Q: The target is an ADP-ribosyltransferase from Streptomyces platensis, an enzyme that transfers ADP-ribose onto other molecules; the stretch used may be one domain of it.
Target sequence: MPGPYDYKALNNDLRGLTHSDDPEMAQRIARIDEALAKKPLPHDIEVLRGTGYDHWLSEFNIGDPTDLVGKSVQEKGFMPTAVEEATFDHQPAMLHLRAPEGTPAAYVEDVSYFGGTENEIALGRGRNIHFKQVFMDEKGKCHIYGEIS
The binder is a 63-residue minibinder.
Starting binder: MTREERIQKVARIFYRAYKRLRRRHNLSELFSDEFDEKAQELQQKQQEFLESDDFDDLEEYLE

A model of the two together, with the target as the first chain:
Amino acid sequence: MPGPYDYKALNNDLRGLTHSDDPEMAQRIARIDEALAKKPLPHDIEVLRGTGYDHWLSEFNIGDPTDLVGKSVQEKGFMPTAVEEATFDHQPAMLHLRAPEGTPAAYVEDVSYFGGTENEIALGRGRNIHFKQVFMDEKGKCHIYGEIS
Amino acid sequence: MTREERIQKVARIFYRAYKRLRRRHNLSELFSDEFDEKAQELQQKQQEFLESDDFDDLEEYLE
């Protein structure tokens, strides 16, 4: 049974990019939903996620990431994040997300690839992101600051 | 300097200013409307520099 760190197939299905006839897919999603609901965040935190942003520009029909400010999107899948910046270094953007107390979340304990379990947090599926600020850094990486609800 | 180089320089200077603004606030304050207003003022000022040919005031943000 795949654990929370194997999100790709689940998220593709949740986002409608694939359609799985596998009845165990729904069962896995439900188990992950239950696990993430058991110990929601005990306080507000900021979490980080390396990502592209082209899909949001396309979705909103805009050409400049600064035009994301004020827009909202629903991430239909589960959102892997970290509390330290080093994990997502080579993506074109870094999301800085303010996640409030009560957000469904869990540390990813069986991450065997690249990070310690204390550094990686999966957010429950279906979170809304409201985009607040967008800046470029000295290396040309785009920093996108937003709020989870 | 080319227009693209100017855009990158202004963006970098204002991101440093934004990070300084954030460091002066705790997490609770970063969730506040007051912080959002300060951040919006900084972004609006950045846009003014991107539309202007005047470099003299940019140095106020070079800390």
What does the site look like?

A: It is mostly strands, with a few loop residues at the edge. Target Phe135, Met136 and Tyr145 offer greasy and aromatic surface. Around them sit acids (Asp44, Glu46, Asp64, Glu138, Glu147) and bases (Arg98, Lys132). The binder lays two helices and their connecting loop across this. In helix 1, Tyr15 and Tyr18 cover the aromatic patch, while Arg22 forms a salt bridge with target Glu46. The loop reaches Asp44 and Arg98, and helix 2 covers Gln133 to Phe135. Structures and outcomes alike are a prediction model's reading of the interface, not laboratory measurements.

Q: The first variant makes two swaps: Tyr15→Met in helix 1 and Ala39→Ile in helix 2. How does it do?

A: It is predicted to bind far worse, so the incumbent stays. Tyr15 packs against target Phe135, Met136, Asp137, His143 and Tyr145, with hydrogen bonds to His143 and Tyr145. Ala39 rests on Gln133. The model finds no reliable placement for the variant, so there are no new contacts to read. Met cannot replace Tyr's hydroxyl, which probably matters, but the two swaps are not separated.

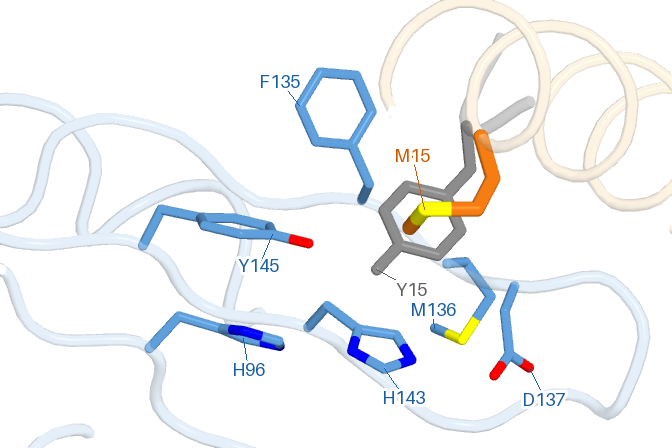
Tyr15→Met, with the old side chain in gray, the new one in orange and target residues including Phe135, His143 and Tyr145 in blue. These views use one predicted model apiece and draw its polar contacts as dashes; only those that persist from model to model count as bonds in the text.

Q: Next, Tyr18→Phe, Leu27→Lys and Gln43→Leu together?

A: This one comes out far behind in the prediction, and the incumbent is unchanged. Tyr18 packs on target Gln133, Phe135 and Tyr145 and hydrogen-bonds to Gln133. Leu27, in the loop, covers Asp44 and Ile45. Gln43, in helix 2, uses its side chain to hydrogen-bond to the backbone of Val134. Leu at 43 cannot make that bond, and Lys at 27 swaps a greasy side chain for a charged one. Either could contribute, but the pose is too uncertain to say which swap does the damage.

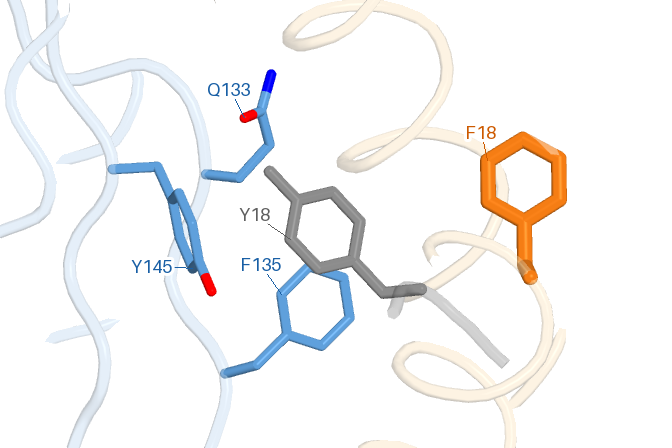
Tyr18→Phe laid onto the earlier design's pose, near target Gln133, Phe135 and Tyr145.

Q: What about a single swap at the same helix 1 position, Tyr18→Gly?

A: The modelled interaction gets much weaker, and the incumbent holds. With only one swap, the loss belongs to position 18. Gly has no side chain to cover target Phe135 and Tyr145 or to bond with Gln133, and that missing surface is the likely reason. The model gives no dependable pose for the result.

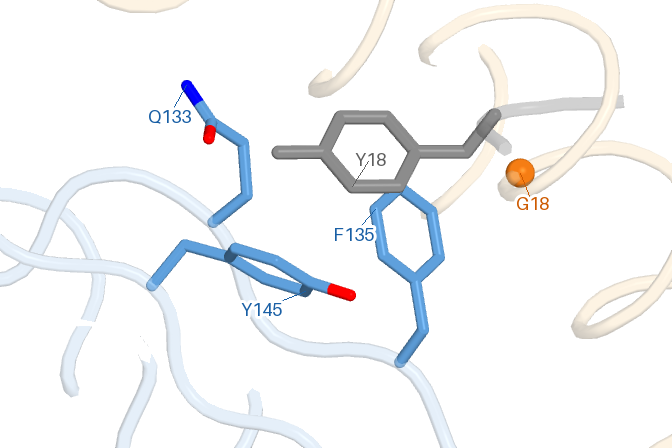
Tyr18→Gly, with target Gln133, Phe135 and Tyr145.

Q: Then Ala11→Leu, Phe35→Tyr and Ala39→Leu?

A: Expected to hurt, and by a lot; nothing is carried forward. Ala11 only grazes target Met136, Phe35 only grazes Arg98 and Gln133, and Ala39 packs on Gln133. Two of the swaps put larger side chains where small ones sit against the target, so crowding is possible. Without a trustworthy pose, that remains a guess.

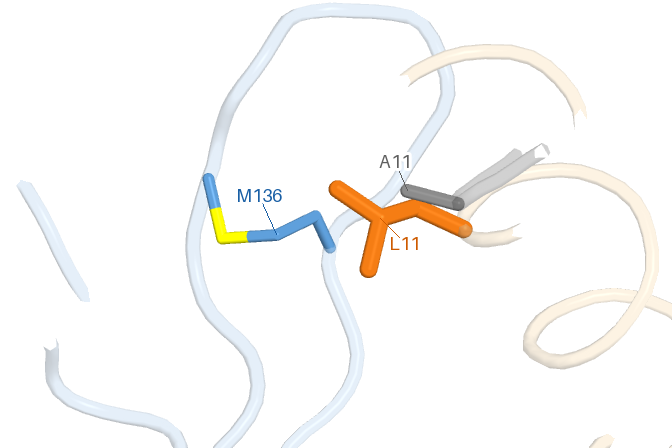
Ala11→Leu, beside target Met136.

Q: Arg22→Val with Leu30→Asp?

A: Far worse, by the prediction, so the incumbent remains. Arg22, in helix 1, pairs with target Glu46 and packs on Tyr145; Val has no charge to keep that salt bridge. Leu30, in the loop, contacts Arg98 through its backbone. The lost charge pairing is a plausible cause, but the swaps come together and the new pose is unclear.

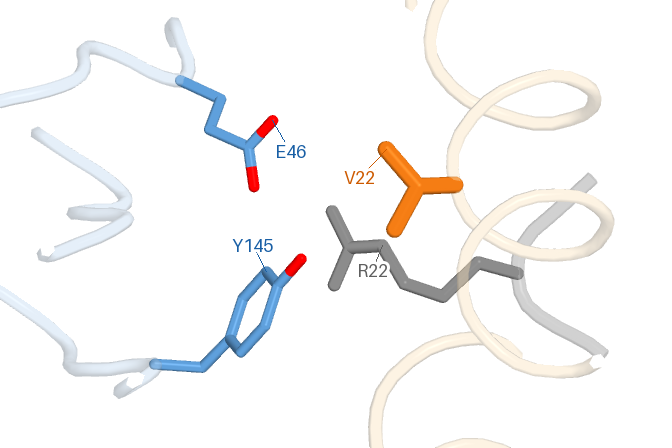
Arg22→Val, with target Glu46 and Tyr145.

Q: Asp36→His, alone, at helix 2?

A: The variant falls far behind the incumbent in the prediction and is dropped. Asp36 makes salt bridges with target Arg98 and Lys132. His36 keeps only packing against Lys132. The likely reason is that His gives up an acid's attraction to two basic residues and gains little in return.

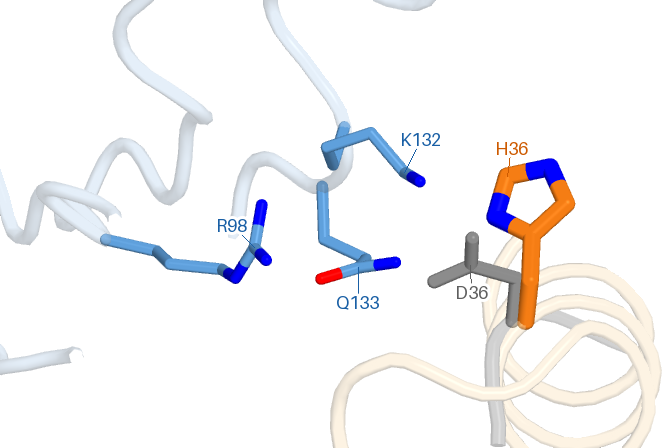
Asp36→His, with target Arg98, Lys132 and Gln133.

Q: Now two tyrosines: Ala11→Tyr and Ala39→Tyr?

A: Much weaker in the model, so the incumbent stays, even though the contacts look richer. Tyr11 packs on target Met136. Tyr39 reaches Val69, Gln133 and Phe135, and its side chain hydrogen-bonds to the backbone of Val134. In the loop, Phe31 adds Lys132 and Gly146, while Gln43 loses its packing on Gln133. These contacts do not explain the result; more of them need not mean better predicted binding.

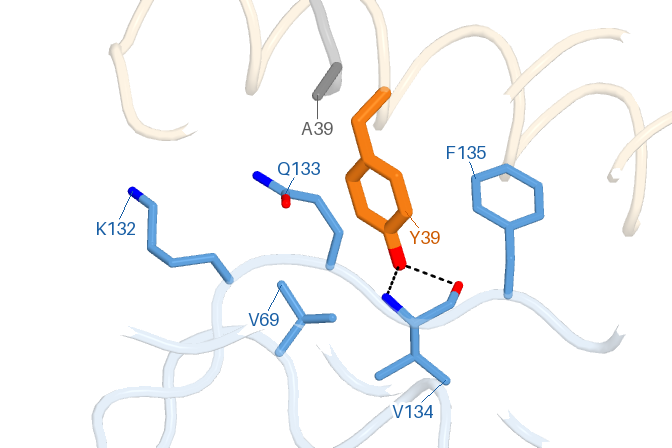
Ala39→Tyr, with target residues including Val69, Gln133, Val134 and Phe135.

Q: Tyr18→Phe, this time by itself?

A: It is predicted to bind better, and becomes the new incumbent. Phe18 still packs on target Gln133, Phe135 and Tyr145 but loses the hydrogen bond to Gln133. Elsewhere, Arg12 and Arg16 form salt bridges with Glu138, and Asp36 gains a hydrogen bond to Gln133. The aromatic ring seems to matter more here than the hydroxyl, with the new polar contacts perhaps making up the difference. The earlier trio containing this swap therefore fails because of its other swaps or the combination.

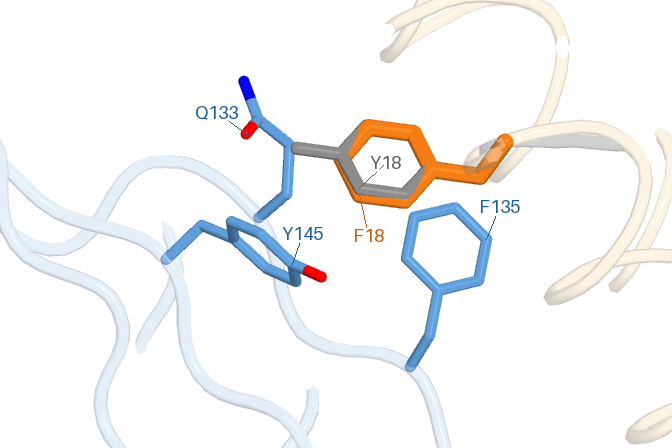
Tyr18→Phe, with target Gln133, Phe135 and Tyr145.

Q: On that design, Tyr15→Ser, Phe18→His and Phe31→Ala?

A: A large step backward in the prediction; the incumbent keeps its place. All three swaps shrink or replace aromatic side chains. Tyr15 and Phe18 cover target Phe135 and Tyr145, and Phe31 packs on Arg98 and Glu147. Losing that much aromatic surface at once probably hurts, though the model offers no firm pose and the shares cannot be divided.

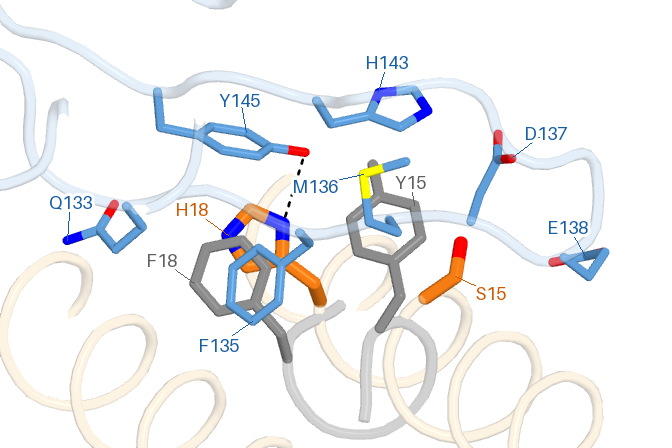
Tyr15→Ser and Phe18→His, with target residues including Gln133, Phe135, His143 and Tyr145.

Q: Phe18→Ile, Phe31→Tyr and Gln43→Glu?

A: Again the modelled interaction gets much weaker, and none of the three is kept. Ile18 is greasy but not aromatic, so it may cover target Phe135 and Tyr145 less well than Phe. Gln43 had been bonding to the backbone of Val134, and Glu brings a negative charge there. The pose is not reliable enough to assign blame, and Tyr31 cannot be judged from this group.

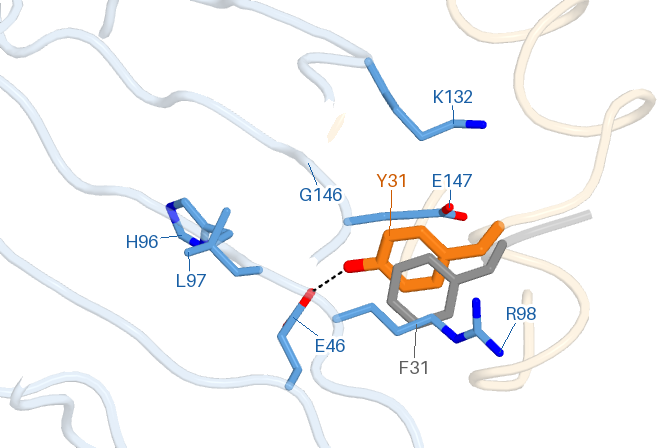
Phe31→Tyr, with target residues including Arg98, Lys132 and Glu147.

Q: Arg12→Lys, a single swap in helix 1?

A: It comes out level with the incumbent, which stays as it is. Lys12 keeps both the packing and the salt bridge with target Glu138, and Gln43 regains packing on Gln133. The simplest reading is that either positive side chain satisfies this acid.

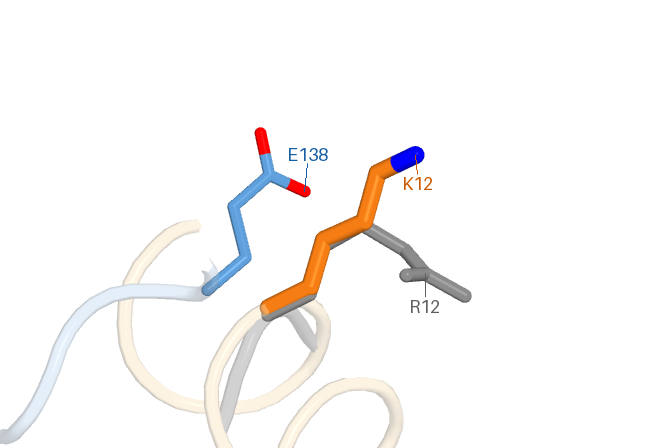
Arg12→Lys, facing target Glu138.

Q: Gln8→Lys in helix 1, with Phe31→Tyr in the loop?

A: This pair is expected to help, and both swaps carry forward in the new incumbent. Gln8 barely reaches target Glu138, while Lys8 packs on it, a sensible match of opposite charges. Tyr31 keeps Phe31's packing on Arg98 and Glu147. Gln47 gains a hydrogen bond to Asp64, and Arg16 loses its salt bridge with Glu138. The gain belongs to the pair, since neither swap is tested alone.

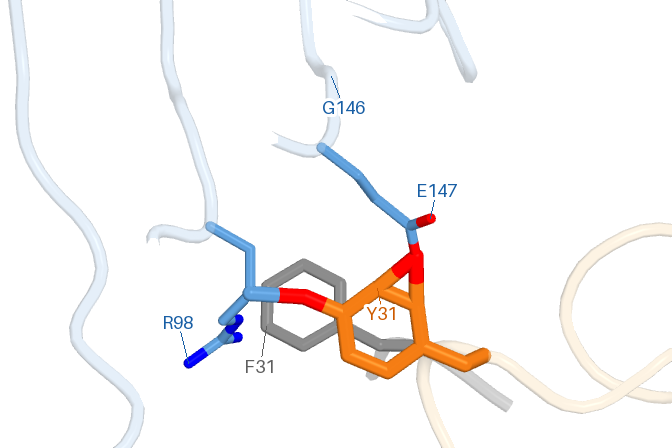
Phe31→Tyr, with target Arg98, Gly146 and Glu147.

Q: Phe18→Tyr, Leu27→Ile and Asp36→Asn, all at once?

A: Ahead of the incumbent in the prediction, so all three are kept. Tyr18 recovers the hydrogen bond to target Gln133 while holding its packing. Ile27 covers Asp44, Ile45 and Arg98, and its backbone bonds to Arg98, as do those of Ser28 and Leu30. Asn36 trades a salt bridge with Lys132 for a hydrogen bond to Gln133. Gln47 loses its bond to Asp64. The added polar contacts may explain the gain, but no single swap can claim it. At 36, giving up the charge is evidently tolerable in this company.

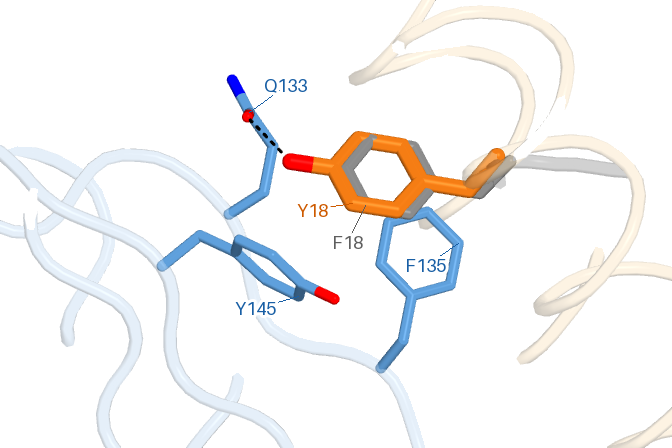
Phe18→Tyr, with target Gln133, Phe135 and Tyr145.

Q: Three swaps along helix 2: Glu41→Ala, Gln47→His and Leu50→Met?

A: No real change is predicted, and the incumbent stays. Residue 41 has no steady target contact either way. His47 only brushes target Asp64 and Thr66, where Gln47 packs on Thr66. Met50 keeps Leu50's packing on Met136, as one greasy side chain replaces another. Little changes at the interface, which fits the even result.

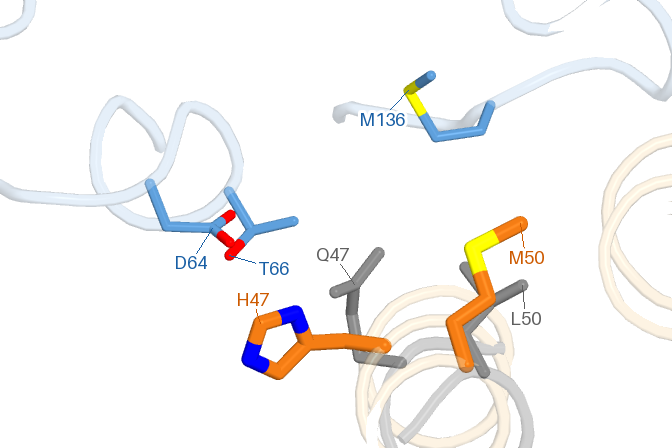
Gln47→His and Leu50→Met, with target Asp64, Thr66 and Met136.

Q: Leu30→Met, alone in the loop?

A: The two designs are predicted to be about equal, so the incumbent is retained. The contact with target Arg98 comes from residue 30's backbone and survives the swap. That probably explains why one greasy side chain can stand in for the other.

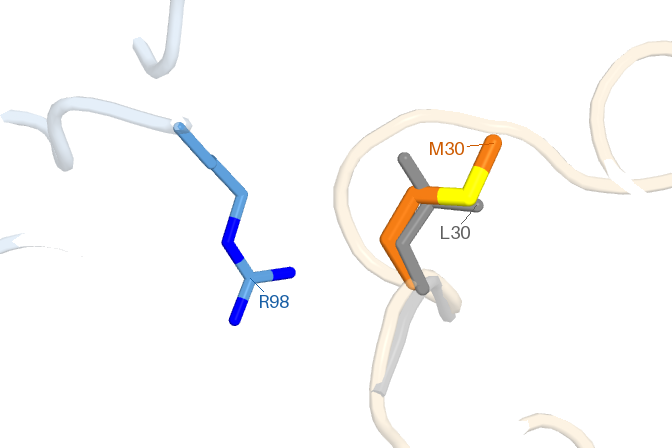
Leu30→Met, near target Arg98.

Q: Lys8→Arg, Ala11→Ser and Ile27→Lys?

A: Predicted to bind worse, plainly though not drastically; the incumbent stands. Arg8 still packs on target Glu138. Ser11 keeps Asp137 but loses Met136. Lys27 retains its backbone bond to Arg98 but loses the packing on Asp44, Ile45 and Arg98. Ser28's backbone bond to Arg98 also goes. Lost greasy contact at 27 is a reasonable suspect, not an isolated cause.

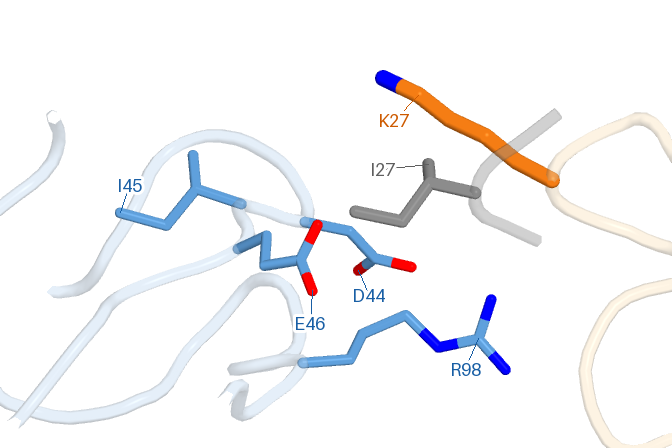
Ile27→Lys, with target Asp44, Ile45, Glu46 and Arg98.

Q: Phe14→Trp, Leu30→His and Phe35→Ile?

A: This variant drops far behind in the prediction, leaving the incumbent in place. Phe14 and Phe35 make only slight contact with target Phe135 and Gln133 respectively, and Leu30 bonds to Arg98 through its backbone. Those modest contacts do not account for so large a loss, and the model gives no settled pose to examine.

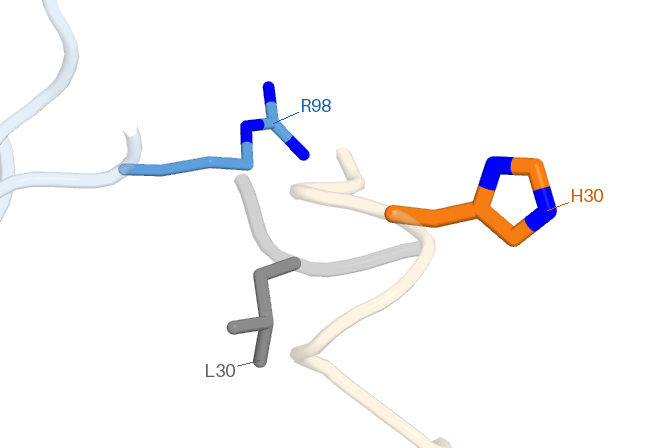
Leu30→His laid onto the earlier design's pose, near target Arg98.

Q: And Ala11→Met, Arg22→His and Ile27→Gln?

A: The modelled interaction is much weaker, so the incumbent is kept. Met11 gains packing on target Thr66, Val134, Phe135 and Met136. Yet His22 has only a hydrogen bond to Glu46 in place of a salt bridge and packing on Tyr145, and Gln27 hardly meets Asp44, Ile45 and Glu46. Arg12 loses its salt bridge with Glu138, and Tyr15 loses its contacts with Tyr145. The new greasy contacts seem not to repay these losses, though the three swaps remain entangled.

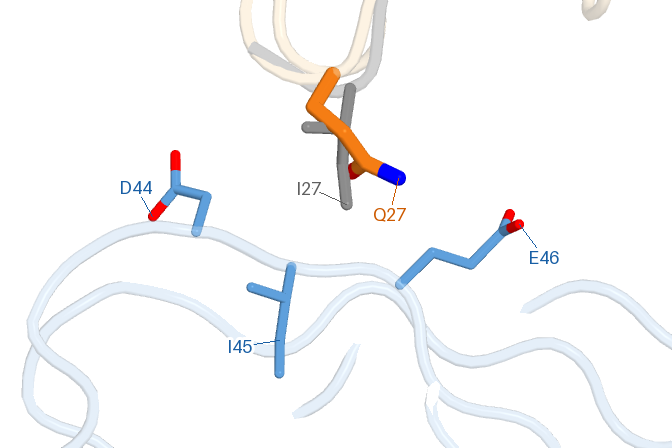
Ile27→Gln, with the old binder laid onto the new pose and target Asp44, Ile45 and Glu46 shown.

Q: Which design is best overall, and how does it differ from the start?

A: The best is the incumbent that brought in Tyr18, Ile27 and Asn36. Against the start it carries four swaps: Gln8→Lys, Leu27→Ile, Phe31→Tyr and Asp36→Asn. Position 18 is back to its original Tyr. The design is predicted to bind far better than the start, with a confidently modelled interface.
Final binder: MTREERIKKVARIFYRAYKRLRRRHNISELYSDEFNEKAQELQQKQQEFLESDDFDDLEEYLE

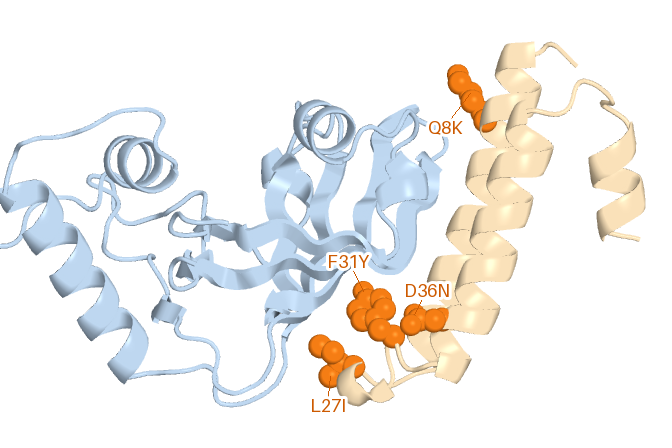
The whole final complex, with the target in pale blue, the binder in pale orange and the side chains that differ from the start as orange spheres.

Q: So what does this target want from a binder?

A: The predictions favor an aromatic core in helix 1. Position 18 has the clearest evidence: Tyr and Phe both appear in improved designs, while Gly alone is very costly. Tyr15 also looks worth keeping, since Met and Ser appear only in variants that fall far behind, always with other swaps.

Around that core, they favor matching charge. Arg or Lys at 12 suits target Glu138, and Lys at 8 belongs to an improving pair. Arg22 answers Glu46; Val and His there appear only in much weaker groups.

In the loop, a greasy Leu or Ile at 27 is favored over Lys or Gln, though those losses come in mixed variants. Position 30 accepts Leu or Met, while Asp and His sit in failing groups. An aromatic at 31 fits the favored designs, and Tyr is part of the best one.

In helix 2, Asn36 works in the best design, whereas His alone hurts the start badly. Gln43 is worth keeping for its side-chain bond to the backbone of target Val134; Leu and Glu appear only in failing groups. Positions 41, 47 and 50 tolerate the modest changes tried together.

What to avoid, with less certainty, is replacing Ala11 or Ala39: every variant that does so is predicted to bind worse, even when it gains contacts. A cautious next design would keep the aromatic core and the charge pairs, and change one position at a time.